We begin with a 63-residue minibinder of three helices, which lays its second helix across the strands of its target, the type II transport protein GspH from Chromatocurvus halotolerans. Every structure and binding outcome here is computed, not measured.

The target sequence is: MTQRGSEAVKRGAPVTVCPSENDTECGGVWTDGWITIIDDTSGVLRVWRAPAAGAAVNQTGTANSAIRFGALGQRVSADTRLDIEVAGCRGNRARRLDVGPAGRISVQRVACTVET

The starting design is: MEEELNEFKKLIEETKNPIAKASAFFALLGIEVSIELKKSPEELKENKKELKEIIKFYKKILN

Backbone model:
């Protein structure tokens, strides 16, 4: 057994971010709100309330699918990207959240989908 | 709040802790949505408070 970092990293305890309708388990769509779960206990760490109406969160690949980080911080879920915009979006006011295979999270401003 | 957000982004870029990664994504998603939906001082203040709590929590549990 190798012991890199500290025992606080937990030996292979992945953590999941997913949509949640009920604040306890994955389900629904991102605009229902979302939670973080420790996979080995199914314990919910944090809850984010549903945003006000008018937000859209569009995910590439499988829609509304969880994003999961393994013990070394790598993304262990499918490749994905979330595009966020709201009603009345103009210019580069949309946001793109991207999670790379090594677990790098980036946020970019991108063009609104309805603007030419 | 910009300082807190930048501190949080640096923390998540350099950490390999999956709890920190998941919470960063979680918080970034919420903050970015809130910024675009409404820019009221009350809503921004609430998001800043949640971000500070997340940072504080992770400073306690991160190696």
């Amino acid at each position: 057994m190798t012991q890199r970092g500290s025992e606080a990293v937990k030996r292979g305890a992945p953590v999941t971010v997913c949509p949640s309708e009920n604040d306890t388990e994955c389900g629904g769509v991102w605009t229902d709100g979302w939670i973080t779960i420790i996979d080995d206990t199914s314990g919910v760490l944090r809850v984010w309330r549903a945003p006000a109406a008018g937000a859209a969160v569009n995910q590439t690949g499988t829609a509304n699918s969880a994003i999961r980080f393994g013990a070394l911080g790598q993304r262990v879920s499918a490749d994905t990207r979330l595009d966020i915009e709201v009603a009345g979006c103009r210019g580069n006011r949309a946001r793109r959240l991207d999670v790379g295979p090594a677990g790098r999270i980036s946020v970019q401003r991108v063009a609104c989908t309805v603007e030419t | 709040m910009e300082e807190e957000l930048n501190e949080f982004k640096k923390l998540i870029e350099e950490t390999k802790n999956p709890i920190a990664k998941a919470s960063a994504f979680f918080a970034l998603l919420g903050i970015e949505v809130s910024i675009e939906l409404k820019k009221s001082p009350e809503e921004l203040k609430e998001n800043k408070k949640e971000l500070k709590e997340i940072i504080k929590f992770y400073k306690k549990i991160l190696n």

In the middle of helix 2, binder F25 and L29 rest on a hydrophobic surface that includes target W30, L82 and L97, while binder F26 lies against target W34 and W48. At one end of the helix, binder P18 and K21 meet target F69. At the other, binder E32 and E36 form salt bridges with target arginines. Helices 1 and 3 touch along the flanks. We compare each variant with the working design, meaning the best so far, which for now is the start.

With E36K/K39R, the predicted grip on the target loosens. Binder E36, late in helix 2, pairs with target R93 and R95 before the change, while K39 in the following loop has no lasting partner. The variant cannot be placed reliably, so we can only infer that a positive charge facing two arginines is unwelcome. We keep the starting design.

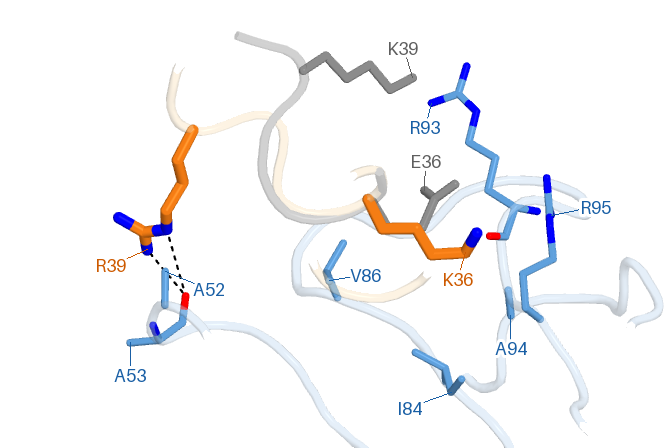
E36K/K39R near target V86, R93 and R95, with old side chains in gray, new ones in orange and target residues in blue. Only one of the repeated predictions is pictured each time, with dashes for its possible hydrogen bonds; only those that persist from model to model count as bonds in the text.

As for L28Y/L29M, this variant is predicted to bind more loosely, and we drop it. In the middle of helix 2, L28 touches target V107, and L29 nestles among target W30, W34, L82, I84 and L97. Altered shapes may spoil that fit, but without a dependable complex we cannot blame either replacement alone.

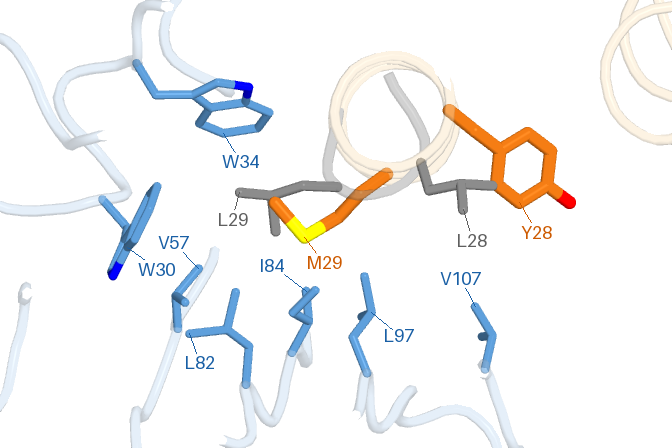
L28Y/L29M among target W30, W34, L82, L97 and V107.

Checked in silico, K9E/E13N/E36I looks like an upgrade. On helix 1, E9 gains a hydrogen bond to the backbone of target V107, and N13 exchanges a salt bridge with target R104 for a hydrogen bond to the backbone of target I105. Binder I36 gives up its predecessor's salt bridges to lie against target I84, E85 and V86. Backbone bonding and a branched hydrophobic side chain may together suit these strands better than the charge pairs do. All three replacements go forward.

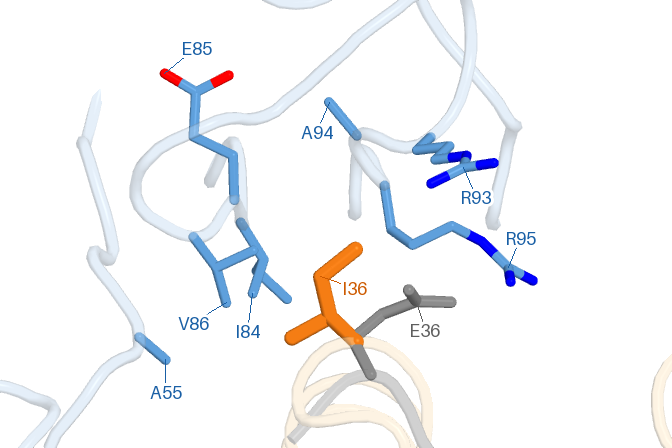
E36I beside target I84, E85, V86, R93 and R95.

For this binder, P18H/L29I/L37S hinders predicted binding. These replacements span helix 2: P18 sits against target V15, F69, G70 and A71, L29 fills the central hydrophobic patch, and L37 covers target A52, G54 and A55. Any of those fits could suffer, and no trustworthy pose emerges to tell us which. The working design stands.

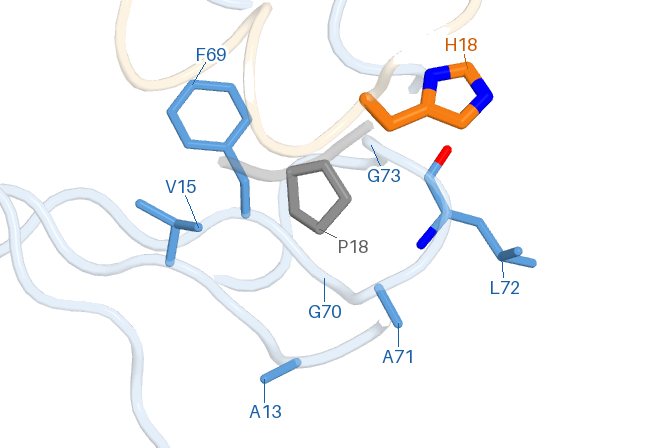
P18H near target V15, F69, G70 and A71.

The modelled grip of N13A/F26Y/L37A neither tightens nor loosens. Binder Y26 adds hydrogen bonds to the backbone of target V47 and W48. However, binder A13 loses the bond to target I105, and A37 merely grazes target V86. Gains and losses may cancel, and we carry nothing forward.

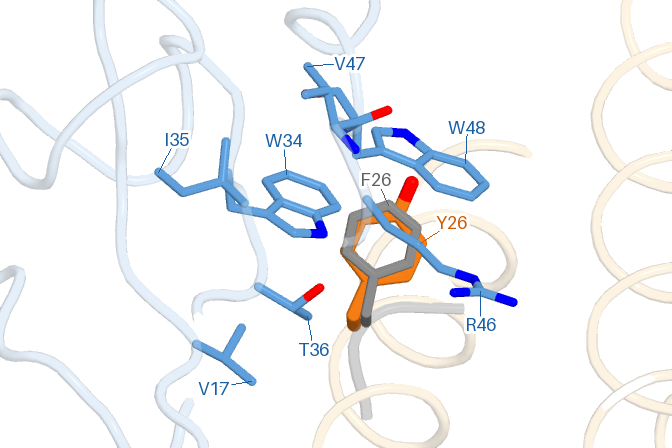
F26Y beside target W34, T36, V47 and W48.

Turning to K21P/L37F, we get far looser predicted binding and discard the pair. Binder K21 normally lies along target F69 and hydrogen-bonds to the backbone of target G103. Proline cannot offer that bond and tends to disrupt helices, while F37 brings a large ring to a position facing target A52. Either could hurt, though the variant's placement is too uncertain to say.

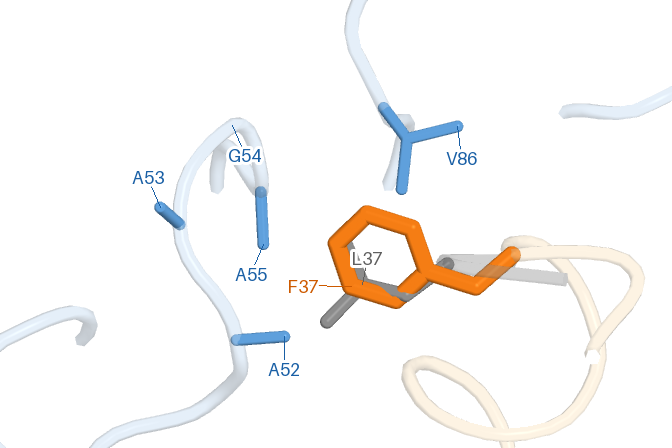
L37F near target A52, G54, A55 and V86.

By computation, P18F/L28F looks like a large downgrade, so the working design stays. The compact P18 fits against target F69, G70 and A71 at the head of helix 2, and L28 meets target L97 and V107. Crowding by a larger ring is plausible, but we have no reliable structure to confirm it.

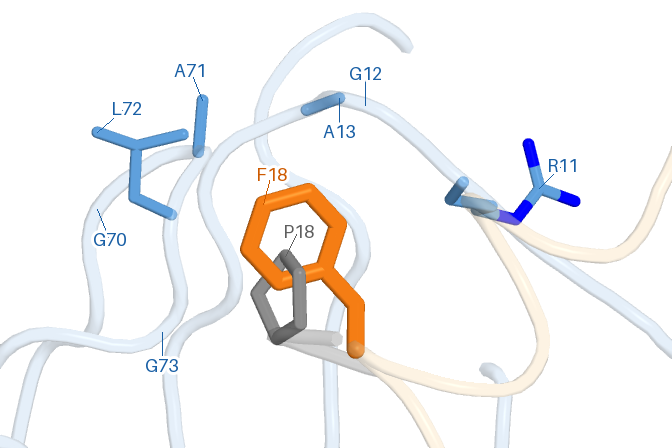
P18F near target A13, G70, A71 and L72.

F26N/L37Q is predicted to help binding. Binder N26 keeps the backbone hydrogen bond to target W34 and adds side-chain bonds to target W34 and T36. Binder Q37 bonds to the backbone of target A52, and A22 gains a backbone bond to target T36. Both replaced sites apparently offer polar partners that an amide can satisfy and a hydrocarbon cannot. The pair joins the working design.

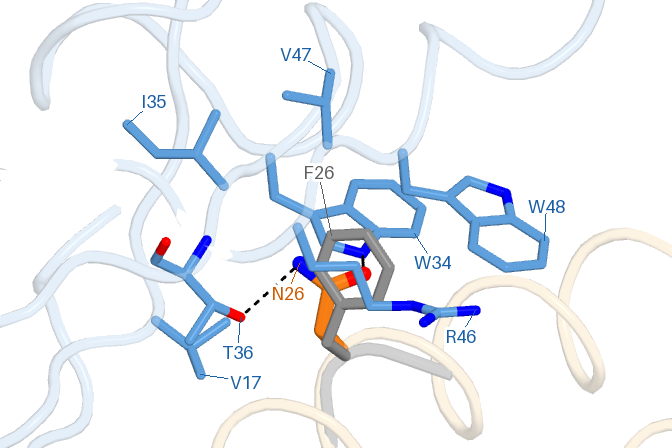
F26N beside target W34, T36, R46 and W48.

With K21A/A27E/Q37M, the computed grip loosens. Binder E27 gains a salt bridge with target R46, but A21 loses the hydrogen bond to target G103, and M37 loses the one to target A52. Binder K16 also lets go of target G73, and P18 of target V15 and F69. The new charge pair seems too little to offset weaker anchoring at the helix ends, and we leave all three behind.

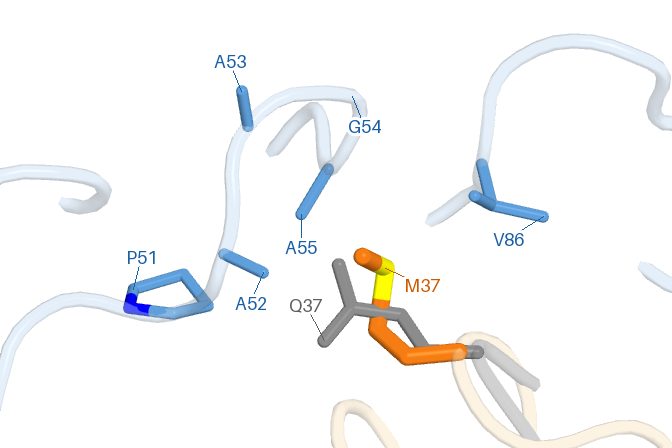
Q37M beside target A52, A55 and V86.

As for E2W/G30L, we again expect looser binding, and keep neither. On helix 1, W2 forfeits a salt bridge with target R109 and finds no steady substitute. On helix 2, L30 reaches target W34 and W48, yet binder K21 and A22 lose contacts. The added bulk might nudge the helix, although the lost charge could matter as much.

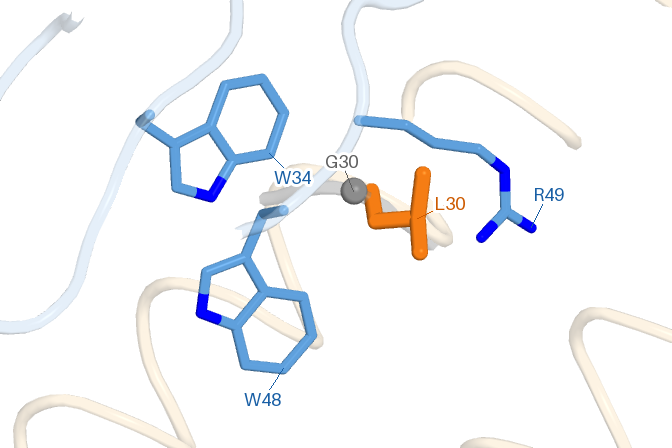
G30L near target W34, W48 and R49.

Checked in silico, Q37V/K39E looks like a wash. Binder V37 retains contact with target V86 but cannot hydrogen-bond to target A52, while E39 reaches from the loop to pair with target R93. One polar interaction may simply compensate for the other. The working design is unchanged.

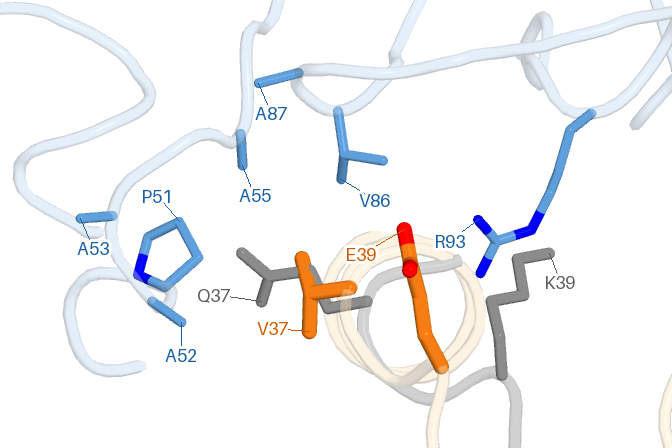
Q37V/K39E near target A52, V86 and R93.

L28F/Q37V is neutral for predicted binding and is not adopted. Binder F28 spreads over target L97, I105 and V107, so a ring can fit here. Meanwhile, V37 gives up the bond to target A52, and F25 slips away from target L82, perhaps offsetting the broader contact.

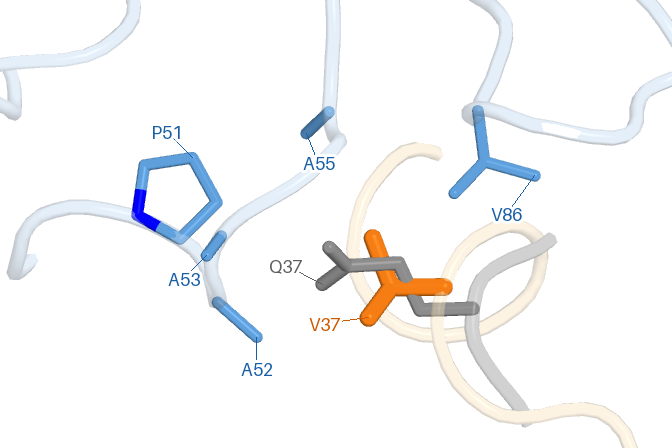
Q37V beside target A52, A55 and V86.

The predicted grip of I19K/A27S tightens. Early in helix 2, K19 extends beyond the isoleucine's contact with target L45 to reach target V15 and I38, a reminder that much of lysine is hydrocarbon. Binder S27 turns a glancing contact with target R46 into a hydrogen bond. Either may supply the gain, and we take both forward.

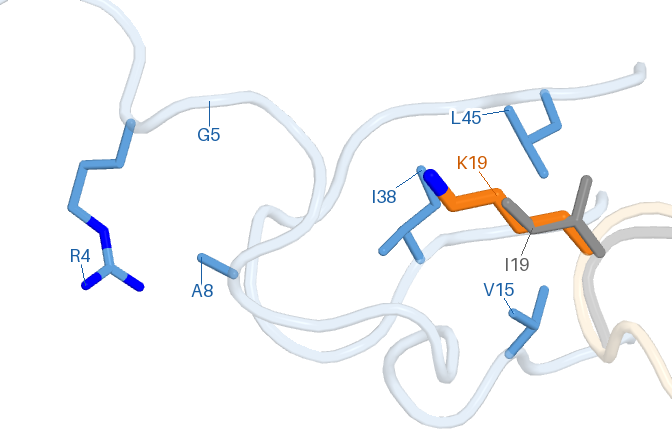
I19K beside target V15, I38 and L45.

With K39D/E50H, the binder is modelled to hold the target more tightly. In the loop, D39 forms a salt bridge with target R93, where lysine has no steady contact. On helix 3, H50 settles against target W48, which glutamate only brushes, and binder I54 joins it. Matching the arginine's charge and covering the tryptophan are both plausible benefits. Both replacements enter the working design.

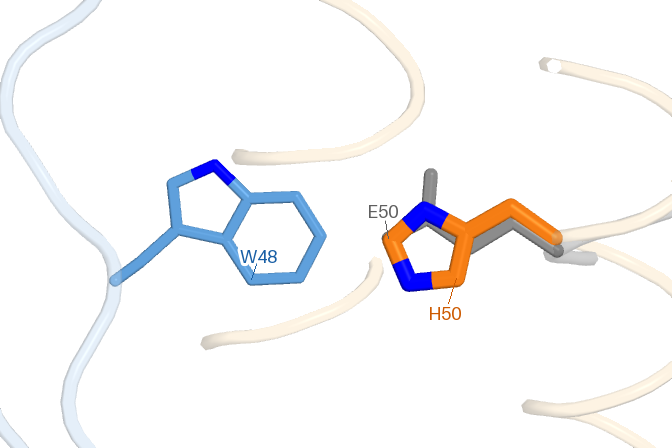
E50H beside target W48.

In silico, E32Y/D39W looks like a severe downgrade. Binder Y32 lies against target R95 and V107 but loses the salt bridge to that arginine. Binder W39 loses the bridge to target R93 and finds no stable partner. We can infer that this patch prefers acids to aromatic rings, and the acids stay.

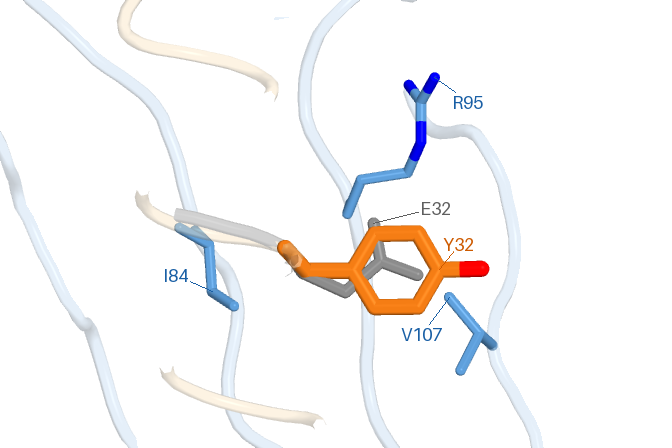
E32Y beside target I84, R95 and V107.

For this binder, N13Y/F25L greatly hinders predicted binding, and we reject it. Binder Y13 hydrogen-bonds to target R104 instead of the backbone of target I105. The smaller L25 remains in the hydrophobic center but no longer reaches target F69 or L82. The lost backbone bond, a less well filled pocket, or both may be responsible.

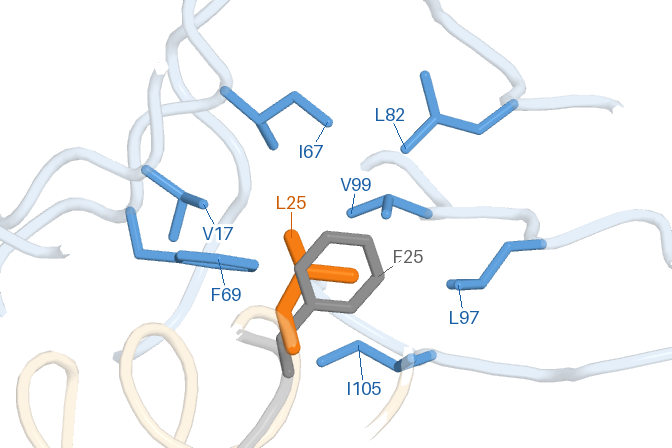
F25L among target V17, I67, F69, L82 and I105.

The computed grip of K21Y/G30V loosens sharply. In the working design, which we retain, K21 touches target F69 and G73 and bonds to target G103, while G30 sits just off target W34 and W48. No convincing pose is found for the variant. Losing the lysine's anchor and crowding the tryptophans are therefore only possible explanations.

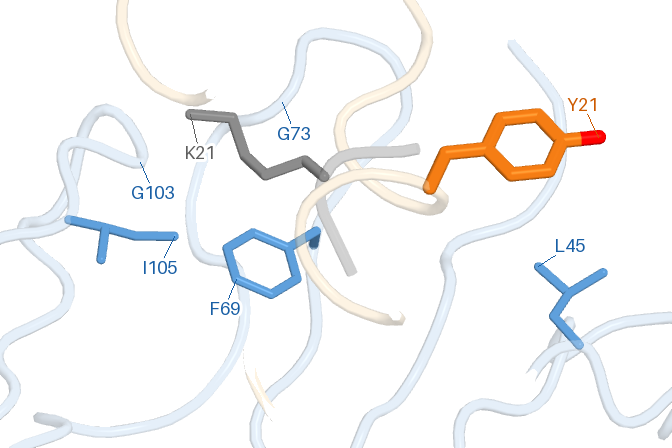
K21Y, with the variant laid onto the earlier design's pose, near target F69, G73 and G103.

As for N13Q/F25W, it is predicted to bind much like the working design, which stays. Binder Q13 preserves the hydrogen bond to the backbone of target I105, and W25 covers most of the phenylalanine's pocket, missing target L82. Keeping an amide and an aromatic ring appears to preserve what these positions contribute.

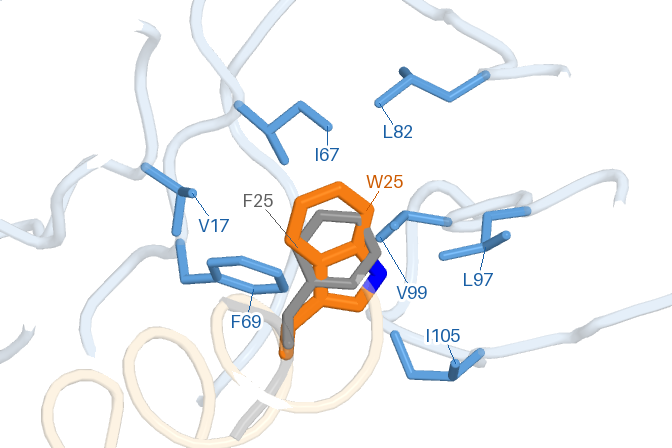
F25W among target V17, I67, F69, L97 and I105.

Checked computationally, S23A/S27P looks like a major downgrade and is set aside. Binder position 23 only skims target T36 and R46 with either side chain. Binder P27 touches target R46 and W48 but loses the serine's hydrogen bond, and F25 parts from target F69. A proline in the middle of helix 2 may well distort it, although these replacements are not tested separately.

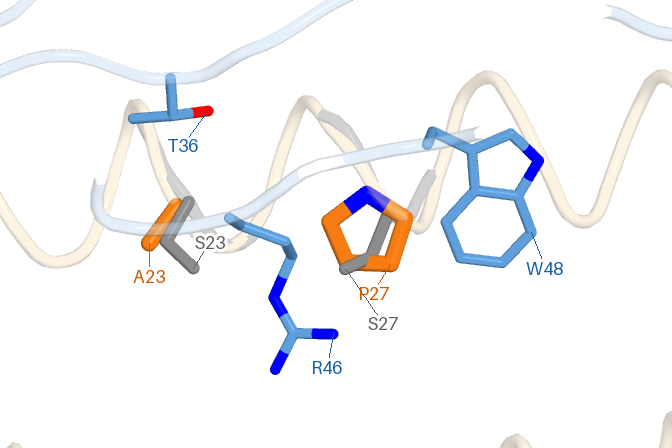
S23A/S27P near target T36, R46 and W48.

The best design overall is thus K9E/E13N/I19K/F26N/A27S/E36I/L37Q/K39D/E50H. It is predicted to bind far better than the start, with a confidently modelled interface.

Its sequence is: MEEELNEFEKLINETKNPKAKASAFNSLLGIEVSIIQKDSPEELKENKKHLKEIIKFYKKILN

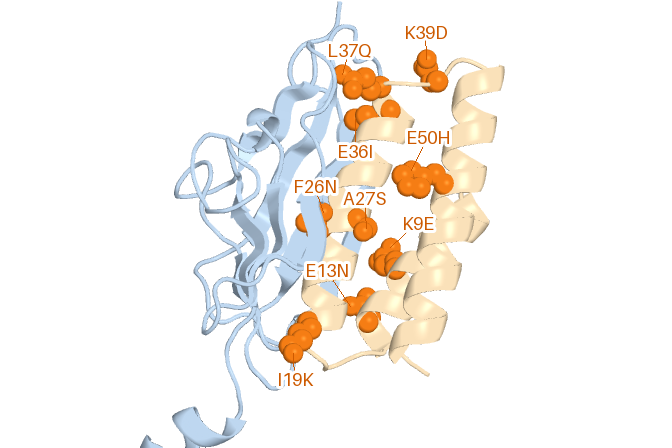
The whole final complex, with the target in pale blue, the binder in pale orange and side chains that differ from the start as orange spheres.

So what does this target want from a binder? The predictions favor a helix with a hydrophobic face: an aromatic ring at binder position 25 against target F69 and its neighbors, leucine at 29 against target W30 and W34, and further nonpolar side chains at 28, 33 and 36. At the head of that helix, they favor keeping the compact P18, along with K21 for its bond to target G103, and a long side chain at 19 that reaches target I38 and L45.

Around this core, they favor polar groups with definite partners. Amides at binder positions 13, 26 and 37 bond respectively to target I105, to target W34 and T36, and to the target loop at A52. Serine at 27 meets target R46, acids at 32 and 39 answer target R95 and R93, and histidine at 50 covers target W48.

Because the replacements come in groups, these individual roles remain inferences. With that caution, the predictions argue against proline within helix 2 at 21 or 27, larger side chains at 18 or 30, a smaller one at 25, giving up the lysine at 21, and presenting positive charges or aromatic rings to target R93 and R95.